The problem this site poses is one of mixed chemistry. The target, a YdaS family helix-turn-helix protein from Comamonadaceae, presents positive charge at K4, K12, R15 and R37, polar side chains at T25, H28, T30, N31 and N34, an aromatic ring at Y36, and open backbone around G27 and G35. A binder has to answer all of these at once.

The target sequence: MNLKNYLFTKDKQGRIDFAASCGTTLGHLTNVANGYRAASVELAVLIEQQSGGEVTRQELFPDRYARMWPELGLGVPVSNHIS

The starting binder is an antibody Fv. H: marks its heavy chain and L: its light chain, residues without a prefix belong to the target, and numbering runs sequentially along each chain. Acidic heavy-chain residues face K4, R15 and R37, while the light chain mostly meets N34 to Y36.

The starting binder, VH then VL: VH: QVQLPESGPRLVKPSETLSLTCSVSGESVSNEYGFWTWIRQHPGKGLEWIGNIDGEGDTDYSPSLKTRLTISIDTSKNQFYLRLNSATAADTAVYYCARYREDDDDDDGDSTILAVWGQGTTVTVSS VL: DIVMTQSPLSLPVTPGEPASISCRSSQSLDHGSAGSKLDWYLQKPGQSPQLLIYLASNRYSGVPDRFSGSGSGTYFTLKISRVEAEDVGVYYCMQLRLGLSTFGQGTKVEIK

Predicted complex (target, then binder):
Amino acid sequence: MNLKNYLFTKDKQGRIDFAASCGTTLGHLTNVANGYRAASVELAVLIEQQSGGEVTRQELFPDRYARMWPELGLGVPVSNHIS
Amino acid sequence: QVQLPESGPRLVKPSETLSLTCSVSGESVSNEYGFWTWIRQHPGKGLEWIGNIDGEGDTDYSPSLKTRLTISIDTSKNQFYLRLNSATAADTAVYYCARYREDDDDDDGDSTILAVWGQGTTVTVSS
Amino acid sequence: DIVMTQSPLSLPVTPGEPASISCRSSQSLDHGSAGSKLDWYLQKPGQSPQLLIYLASNRYSGVPDRFSGSGSGTYFTLKISRVEAEDVGVYYCMQLRLGLSTFGQGTKVEIK
Repeated sequence: MNLKNYLFTKDKQGRIDFAASCGTTLGHLTNVANGYRAASVELAVLIEQQSGGEVTRQELFPDRYARMWPELGLGVPVSNHIS
Repeated sequence: QVQLPESGPRLVKPSETLSLTCSVSGESVSNEYGFWTWIRQHPGKGLEWIGNIDGEGDTDYSPSLKTRLTISIDTSKNQFYLRLNSATAADTAVYYCARYREDDDDDDGDSTILAVWGQGTTVTVSS
Repeated sequence: DIVMTQSPLSLPVTPGEPASISCRSSQSLDHGSAGSKLDWYLQKPGQSPQLLIYLASNRYSGVPDRFSGSGSGTYFTLKISRVEAEDVGVYYCMQLRLGLSTFGQGTKVEIK
């Protein structure tokens, strides 16, 4: 699920609470969801974790995720030292 | 109604710092959504994006200018600023500040845009 | 960097006729359900630029419905169904994806 669709499964307080659980603000997270800012690597991992996998790192970085996390791009597990 | 008058010296000497202020009314510069923008237009030329700053103070800079460029925000004065170091004649332009915000909607995610430009200020870099 | 290329750069028009301007980006401007991060601006003579179309196809408040935008990915079009004298000026596409913004070169629309 993309981040914008995921956020709008929640009311505004739910979106605020989700952003806080990811260590960020709703304003920053909204700018990421709307494509005005790139998520940091740390933020992308937290979004995936706090969404229970509904929003994945592959969804957040559709063009670059394989370079950032080689284990996700090759389909062959190398190491699980990041997650 | 958001208003964005630009101000600052209209004449800058080569090698000095070009400094401009955008004074904001009608909205707080600390609003977290979207960004506050500097754009310029050289004489007889098109528009050139300089950079953005958001209400948290995070910036994005044009790659061609980033080594000389600082954009900053002052929430107490409700202003944001442009500093461009080591000015040359190539920096002679009309400078605009602008506001761009995509509204955060509590309902079904229907987006609206606020886009407002200042009236522009001419800066000449000349010896 | 994303390069934005407009065509044509000069567009002489007769009032009442349609006009079309294209914009091509070197990379996709799509951002999932957030849409395509491509806006159209008009700078009338002696004025600041004004937003016409946002997110590729949405008319900004107060913009006449003779203006329409379309496209996705890397190719976008602004159309004026019937050009009026007040439509003269320079039209710019602009991308604003992932912390960078780039204007096209501009298309000068003038009465021939």

Structures and outcomes alike are computed, by scoring the interfaces of predicted complexes, and not measured. Whether any of these designs really binds is unknown.

Problem, step 1: H:D54E sits in CDR-H2 and H:D106S in CDR-H3. Is the H:D54E + H:D106S version predicted to be a better binder than the starting design?

Solution: Yes, it is the better predicted binder, and it becomes the current lead. H:D54 has only a salt bridge with R37; H:E54 keeps that and adds H-bonds to H28 and N31. H:D106 gives up a salt bridge with R15 and packing on K12, leaving H:S106 with slight contact at F8. The longer acid probably reaches more partners without losing its charge, though the two mutations are not separated.

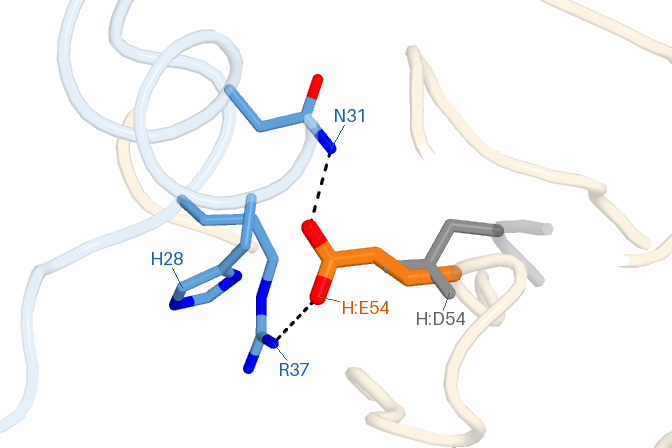
Close-up of H:D54E, with the old side chain gray, the new one orange, and target residues H28, N31 and R37 blue. Dashes in these pictures mark polar contacts in a single prediction; only those that persist from model to model count as bonds in the text.

Problem, step 2: Rate H:E54S (CDR-H2) + H:D108M (CDR-H3) as positive, negative, or null for predicted affinity.

Solution: Strongly negative, most likely; the current lead stays. H:E54 bonds to H28, N31 and R37, whereas H:S54 holds nothing steadily. H:D108 has no steady contact, while H:M108 packs on K4, L7 and R15 and its backbone H-bonds to N34. The new packing evidently does not compensate, perhaps because short, neutral serine cannot replace the acid's pairing with R37.

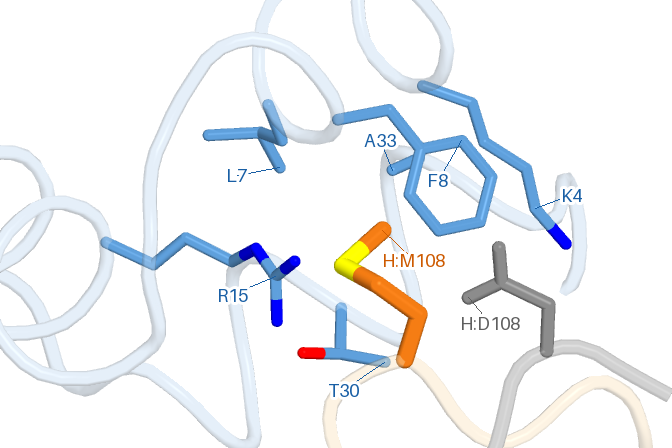
Close-up of H:D108M, with the old binder laid onto the new pose and target residues K4, L7, F8, R15, T30 and A33 drawn.

Problem, step 3: Three mutations fall in the heavy chain, at CDR-H2 and CDR-H3, and one in CDR-L3. Does the H:E56L + H:E102V + H:S106D + L:L98Q variant hold on to the target more tightly in the prediction?

Solution: Seemingly not; its predicted grip loosens badly, and the lead is unchanged. H:E102 pairs with K4 and both packs on and H-bonds to Y36, but H:V102 only grazes T30 and N31. H:L56 still packs on T25 without the H-bond, H:D106 finds no steady partner, and L:Q98 keeps the contacts of L:L98 at G35 and A38. Valine's small, uncharged side chain is a plausible weak point, but four mutations share the result.

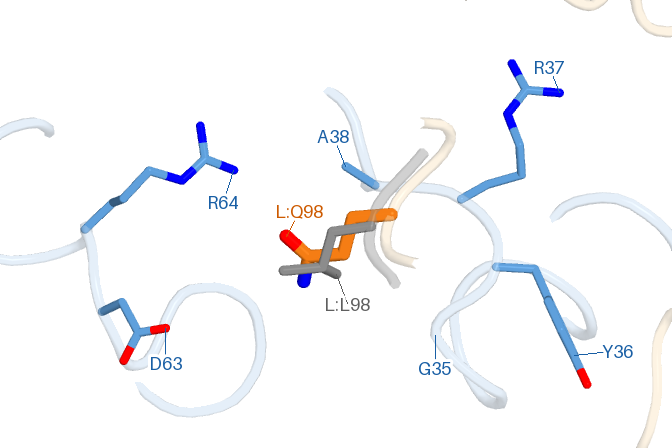
Close-up of L:L98Q, with target residues G35, Y36, R37, A38, D63 and R64 drawn.

Problem, step 4: Choose one label for the predicted effect of H:E54D + H:E56D, both in CDR-H2: beneficial, detrimental, or neutral.

Solution: Detrimental, by prediction, so the lead carries on. H:D54 keeps the salt bridge with R37 but loses the H-bonds to H28 and N31. H:E56 H-bonds to and packs on T25; H:D56 has no steady contact. Both mutations preserve charge and shorten the side chain, so lost reach is the likely cost.

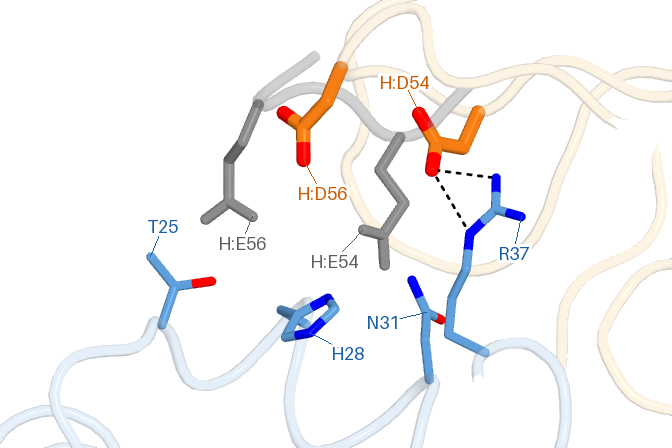
Close-up of H:E54D and H:E56D, with target residues T25, H28, N31 and R37 drawn.

Problem, step 5: One mutation is in CDR-H2 and three are in CDR-H3. Is the H:E54D + H:D104R + H:D108N + H:S111N version predicted to be a better binder than the current lead?

Solution: No, it is a far poorer predicted binder, and it is set aside. H:D104 makes a backbone H-bond to R15; H:R104 packs on K4, F8 and T30, with its positive charge close to K4's. H:D54 again keeps only the R37 bridge, H:N108 just grazes F8, and H:N111 gains an H-bond to K4. Like charges repelling at K4 may contribute, though the mutations are not isolated.

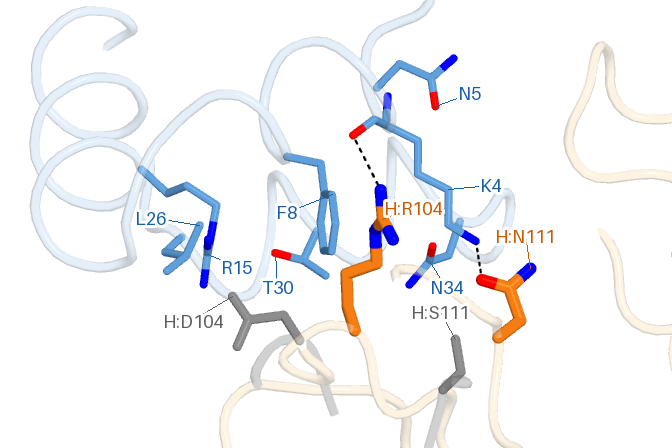
Close-up of H:D104R and H:S111N, with target residues K4, N5, F8, R15, L26, T30 and N34 drawn.

Problem, step 6: Rate H:Y100L + H:D108E + H:S111L (all CDR-H3) + L:G99D (CDR-L3) as positive, negative, or null for predicted affinity.

Solution: Strongly negative, most likely; the lead holds. In the lead, H:Y100 packs on Y36 and L:G99 shares a backbone H-bond with it, while H:D108 and H:S111 have no steady contact. The variant has no reliably predicted placement, so its new contacts cannot be read. Losing the aromatic ring that faces Y36 is one possible factor among four.

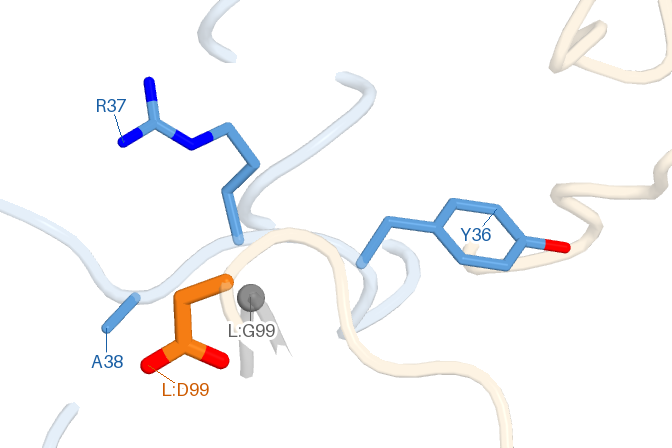
Close-up of L:G99D, with the variant laid onto the earlier design's pose and target residues Y36, R37 and A38 drawn.

Problem, step 7: Does the L:K37R (CDR-L1) + L:G99K (CDR-L3) variant hold on to the target more tightly in the prediction?

Solution: Seemingly not; its predicted grip loosens greatly, and the lead remains. L:K37 H-bonds to the backbone of N34 and packs on Y36, beside the backbone H-bond from L:G99. The variant's pose is too uncertain to show what replaces them. L:R37 keeps the positive charge, so charge alone does not appear to be enough; the bulk added at L:G99 may also matter.

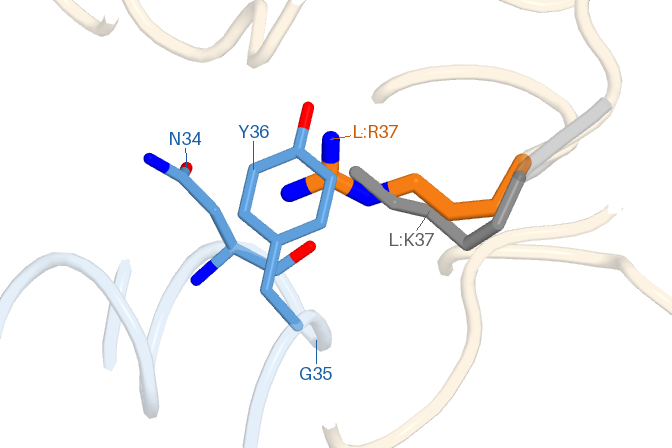
Close-up of L:K37R, with the variant laid onto the earlier design's pose and target residues N34, G35 and Y36 drawn.

Problem, step 8: Choose one label for the predicted effect of H:F35L (CDR-H1) + H:E54G (CDR-H2): beneficial, detrimental, or neutral.

Solution: Neutral, by prediction, and the lead is kept. H:F35 packs on Y36, while H:L35 packs on R37 instead. H:G54 has almost none of the bonds H:E54 makes to H28, N31 and R37. New backbone H-bonds from H:E32 to H28 and from H:Y33 to N31 may offset these losses, so H:E54 looks useful but not indispensable.

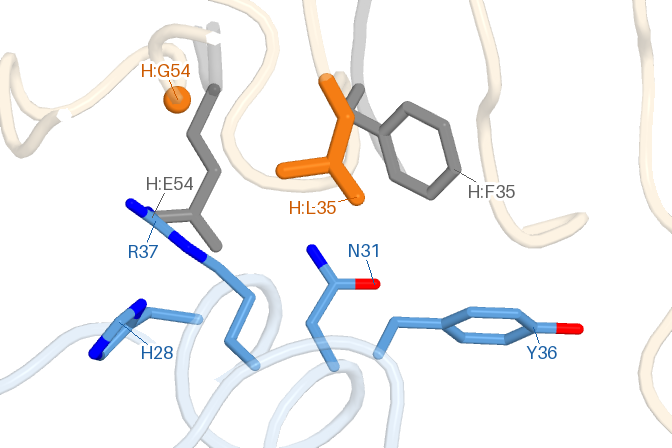
Close-up of H:E54G and H:F35L, with target residues H28, N31, Y36 and R37 drawn.

Problem, step 9: Is the H:D60E (CDR-H2) + L:K37Q (CDR-L1) version predicted to be a better binder than the current lead?

Solution: No, it is a far poorer predicted binder, so nothing carries forward. H:D60 forms a salt bridge with R37, and L:K37 H-bonds to the backbone of N34 and packs on Y36. No trustworthy pose emerges for the variant. H:E60 retains its charge but L:Q37 does not, which makes the lost lysine charge a reasonable, unproven suspect.

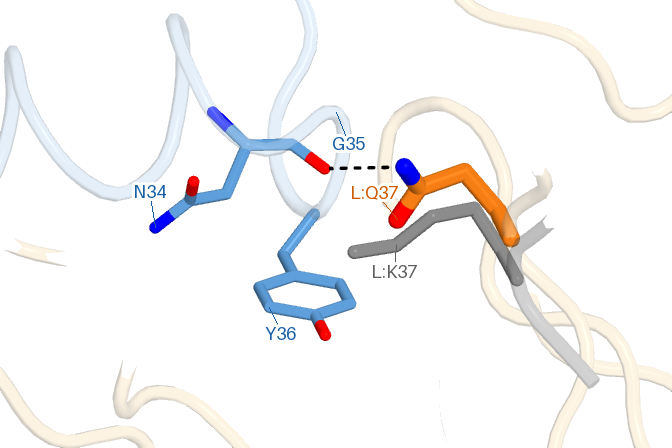
Close-up of L:K37Q, with target residues N34, G35 and Y36 drawn.

Problem, step 10: Rate L:H31F + L:S33G, both in CDR-L1, as positive, negative, or null for predicted affinity.

Solution: Positive, most likely, and this version becomes the current lead. L:F31 packs on G35 just as L:H31 does. L:S33 H-bonds to N2 and N5, whereas L:G33 only brushes N2 and K4. On contacts alone this looks like a loss, so they do not explain the predicted gain.

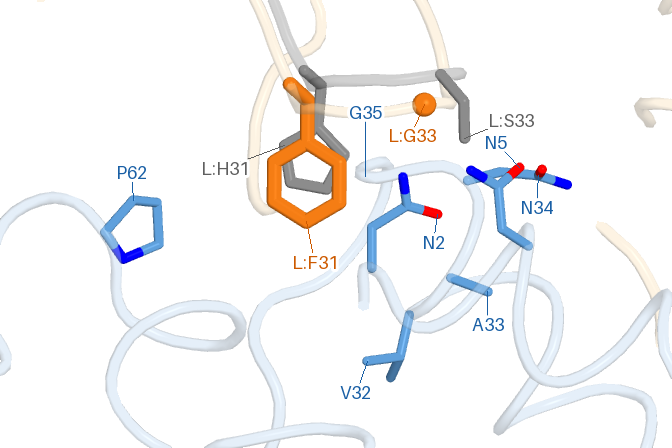
Close-up of L:H31F and L:S33G, with target residues N2, N5, V32, A33, N34, G35 and P62 drawn.

Problem, step 11: Does the H:E102L (CDR-H3) + L:G32Q (CDR-L1) variant hold on to the target more tightly in the prediction?

Solution: Seemingly not; its predicted grip loosens, and the lead stands. H:L102 packs on T30, N31, N34 and Y36 but gives up H:E102's salt bridge with K4 and H-bond to Y36. L:G32 barely meets N2; L:Q32 packs there and H-bonds to the backbone of E59. With contacts both gained and lost, the cause stays open.

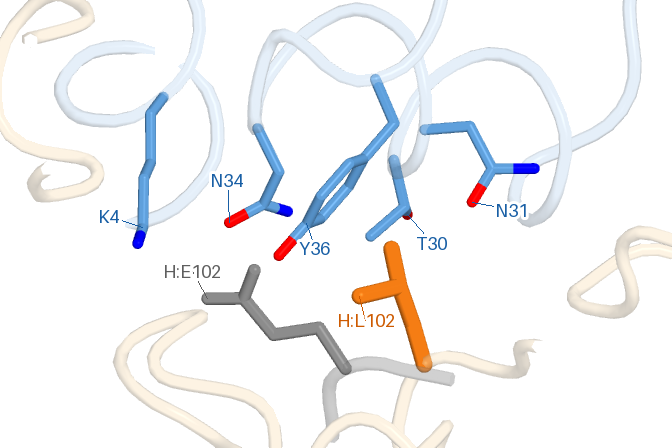
Close-up of H:E102L, with target residues K4, T30, N31, N34 and Y36 drawn.

Problem, step 12: Choose one label for the predicted effect of H:E54M (CDR-H2) + L:L98Y (CDR-L3): beneficial, detrimental, or neutral.

Solution: Clearly detrimental, by prediction; the lead is retained. H:E54 bonds to H28, N31 and R37, and L:L98 packs on G35 and A38 while sharing a backbone H-bond with G35. The variant's placement is not dependable enough to read. Methionine cannot pair with R37, and the larger tyrosine may fit poorly, but neither is tested alone.

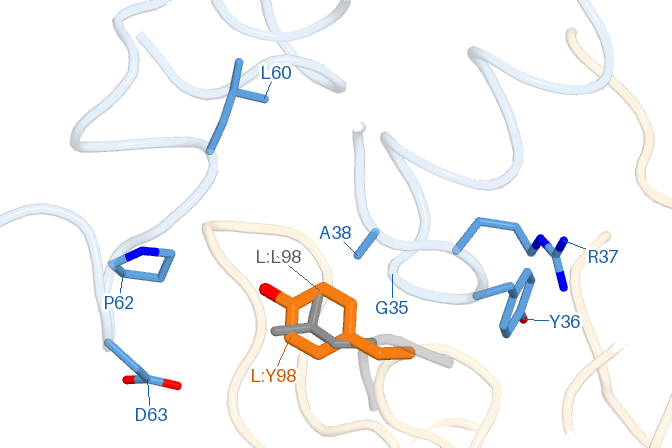
Close-up of L:L98Y, with target residues G35, Y36, R37, A38, L60, P62 and D63 drawn.

Problem, step 13: The mutations fall in CDR-H1, H2, H3 and L1, in that order. Is the H:E32D + H:D58Y + H:E102I + L:G32A version predicted to be a better binder than the current lead?

Solution: Yes, it is the better predicted binder and becomes the current lead. H:E32 H-bonds to the backbone of G27; H:D32 instead H-bonds to T25, with a backbone H-bond to N31. H:Y58 trades a salt bridge with R37 for packing on H28, H:I102 trades one with K4 for packing on N31 and Y36, and L:A32 packs on N2. Better packing may outweigh the lost charge pairs, but the four are not separated.

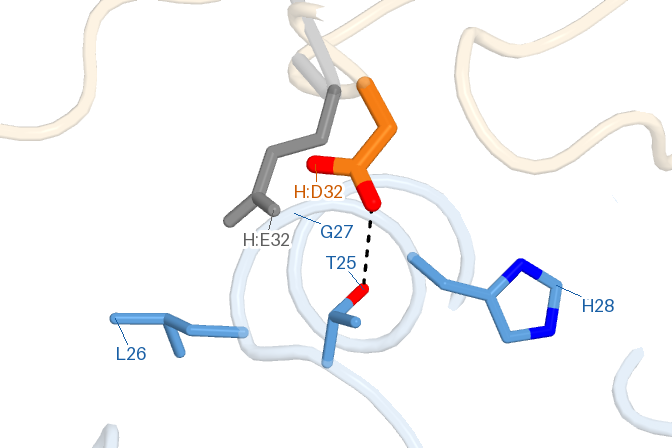
Close-up of H:E32D, with target residues T25, L26, G27 and H28 drawn.

Problem, step 14: Rate H:E54L + H:Y58E (CDR-H2) + H:D110K (CDR-H3) + L:L55Y (CDR-L2) as positive, negative, or null for predicted affinity.

Solution: Negative, most likely, so the lead does not change. H:L54 packs on R37 but loses the bonds to H28, N31 and R37. H:E58 regains a salt bridge with R37 in place of H:Y58's packing on H28, L:Y55 H-bonds to N34 and packs on Y36, and position H:110 has no steady contact either way. Leucine's inability to H-bond through its side chain is a likely part of the cost.

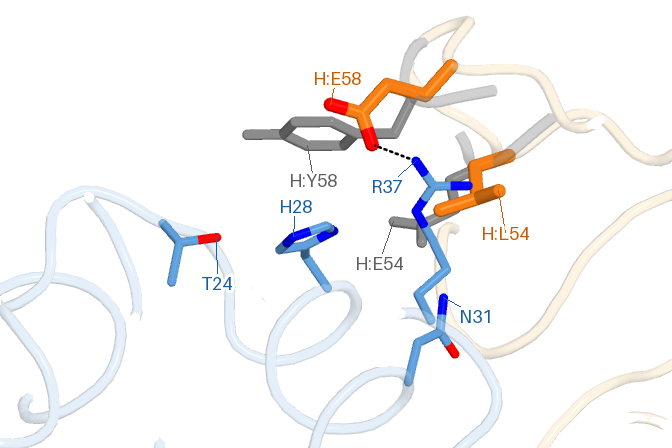
Close-up of H:E54L and H:Y58E, with target residues T24, H28, N31 and R37 drawn.

Problem, step 15: Does the H:G34Y (CDR-H1) + H:D105Y (CDR-H3) variant hold on to the target more tightly in the prediction?

Solution: Seemingly not; its predicted grip loosens severely, and the lead remains in place. H:Y105 gains packing on K4, L7, F8 and R15 and an H-bond to the backbone of K4, where H:D105 only grazes K12. But H:Y34 loses H:G34's backbone H-bond to N31, and H:D32 loses its H-bonds to T25 and N31. Bulk in place of glycine may disturb CDR-H1.

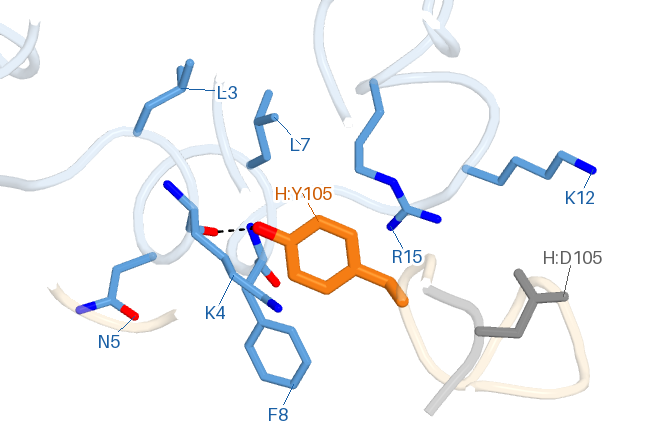
Close-up of H:D105Y, with target residues L3, K4, N5, L7, F8, K12 and R15 drawn.

Problem, step 16: Choose one label for the predicted effect of H:E54R + H:Y58P, both in CDR-H2: beneficial, detrimental, or neutral.

Solution: Strongly detrimental, by prediction; the lead is not replaced. H:E54 bonds to H28, N31 and R37, and H:Y58 packs on H28. The variant yields no pose firm enough to interpret. Arginine would set positive charge against R37, a plausible but unisolated cause.

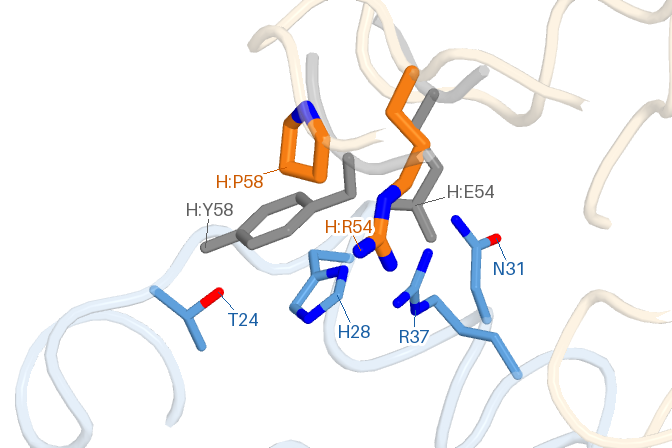
Close-up of H:E54R and H:Y58P, with the variant laid onto the earlier design's pose and target residues T24, H28, N31 and R37 drawn.

The best design overall is therefore the lead from step 13, predicted to be far better than the start. It carries H:E32D + H:D54E + H:D58Y + H:E102I + H:D106S + L:H31F + L:G32A + L:S33G.

The final binder, VH then VL: VH: QVQLPESGPRLVKPSETLSLTCSVSGESVSNDYGFWTWIRQHPGKGLEWIGNIEGEGYTDYSPSLKTRLTISIDTSKNQFYLRLNSATAADTAVYYCARYRIDDDSDDGDSTILAVWGQGTTVTVSS VL: DIVMTQSPLSLPVTPGEPASISCRSSQSLDFAGAGSKLDWYLQKPGQSPQLLIYLASNRYSGVPDRFSGSGSGTYFTLKISRVEAEDVGVYYCMQLRLGLSTFGQGTKVEIK

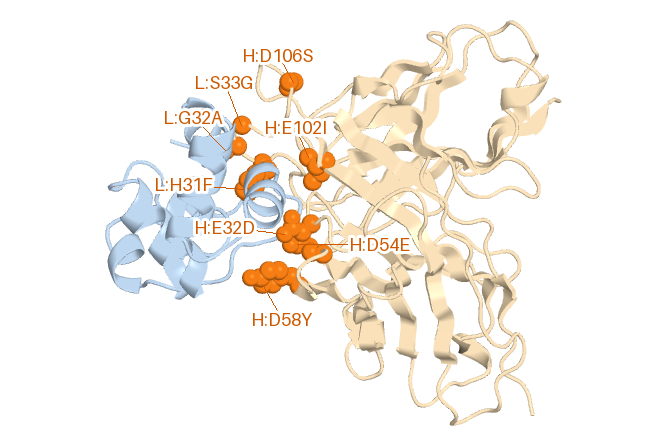
The whole final complex, with the target pale blue, the binder pale orange, and the side chains that differ from the start shown as orange spheres.

What does this target want from a binder? The predictions favor acids in CDR-H2 facing R37: glutamate at H:54, which also reaches H28 and N31, and aspartate at H:60. Every replacement of H:E54 appears in a weaker variant except glycine, which comes out level alongside H:F35L, so the position helps without being essential. At H:58, tyrosine against H28 belongs to the best design, though never tested alone.

In CDR-H1, the predictions favor a short acid at H:32 near T25 and glycine at H:34. In CDR-H3, they favor keeping H:Y100 against Y36 and an acid at H:104 near K4. Position H:102 accepts isoleucine in the best design, while valine and leucine appear only in weaker combinations, so no general rule follows there.

In the light chain, phenylalanine at L:31, with small residues at L:32 and L:33, suits the predictions. Lysine at L:37, which bonds to the backbone of N34, and glycine at L:99, which bonds to that of Y36, are best left alone: every variant changing either one fares far worse, always with other mutations present. The things to avoid are positive charge facing K4 or R37, bulk in place of the glycines at H:34 and L:99, and trust in added contacts alone, since several variants gain packing and are still predicted to bind less well.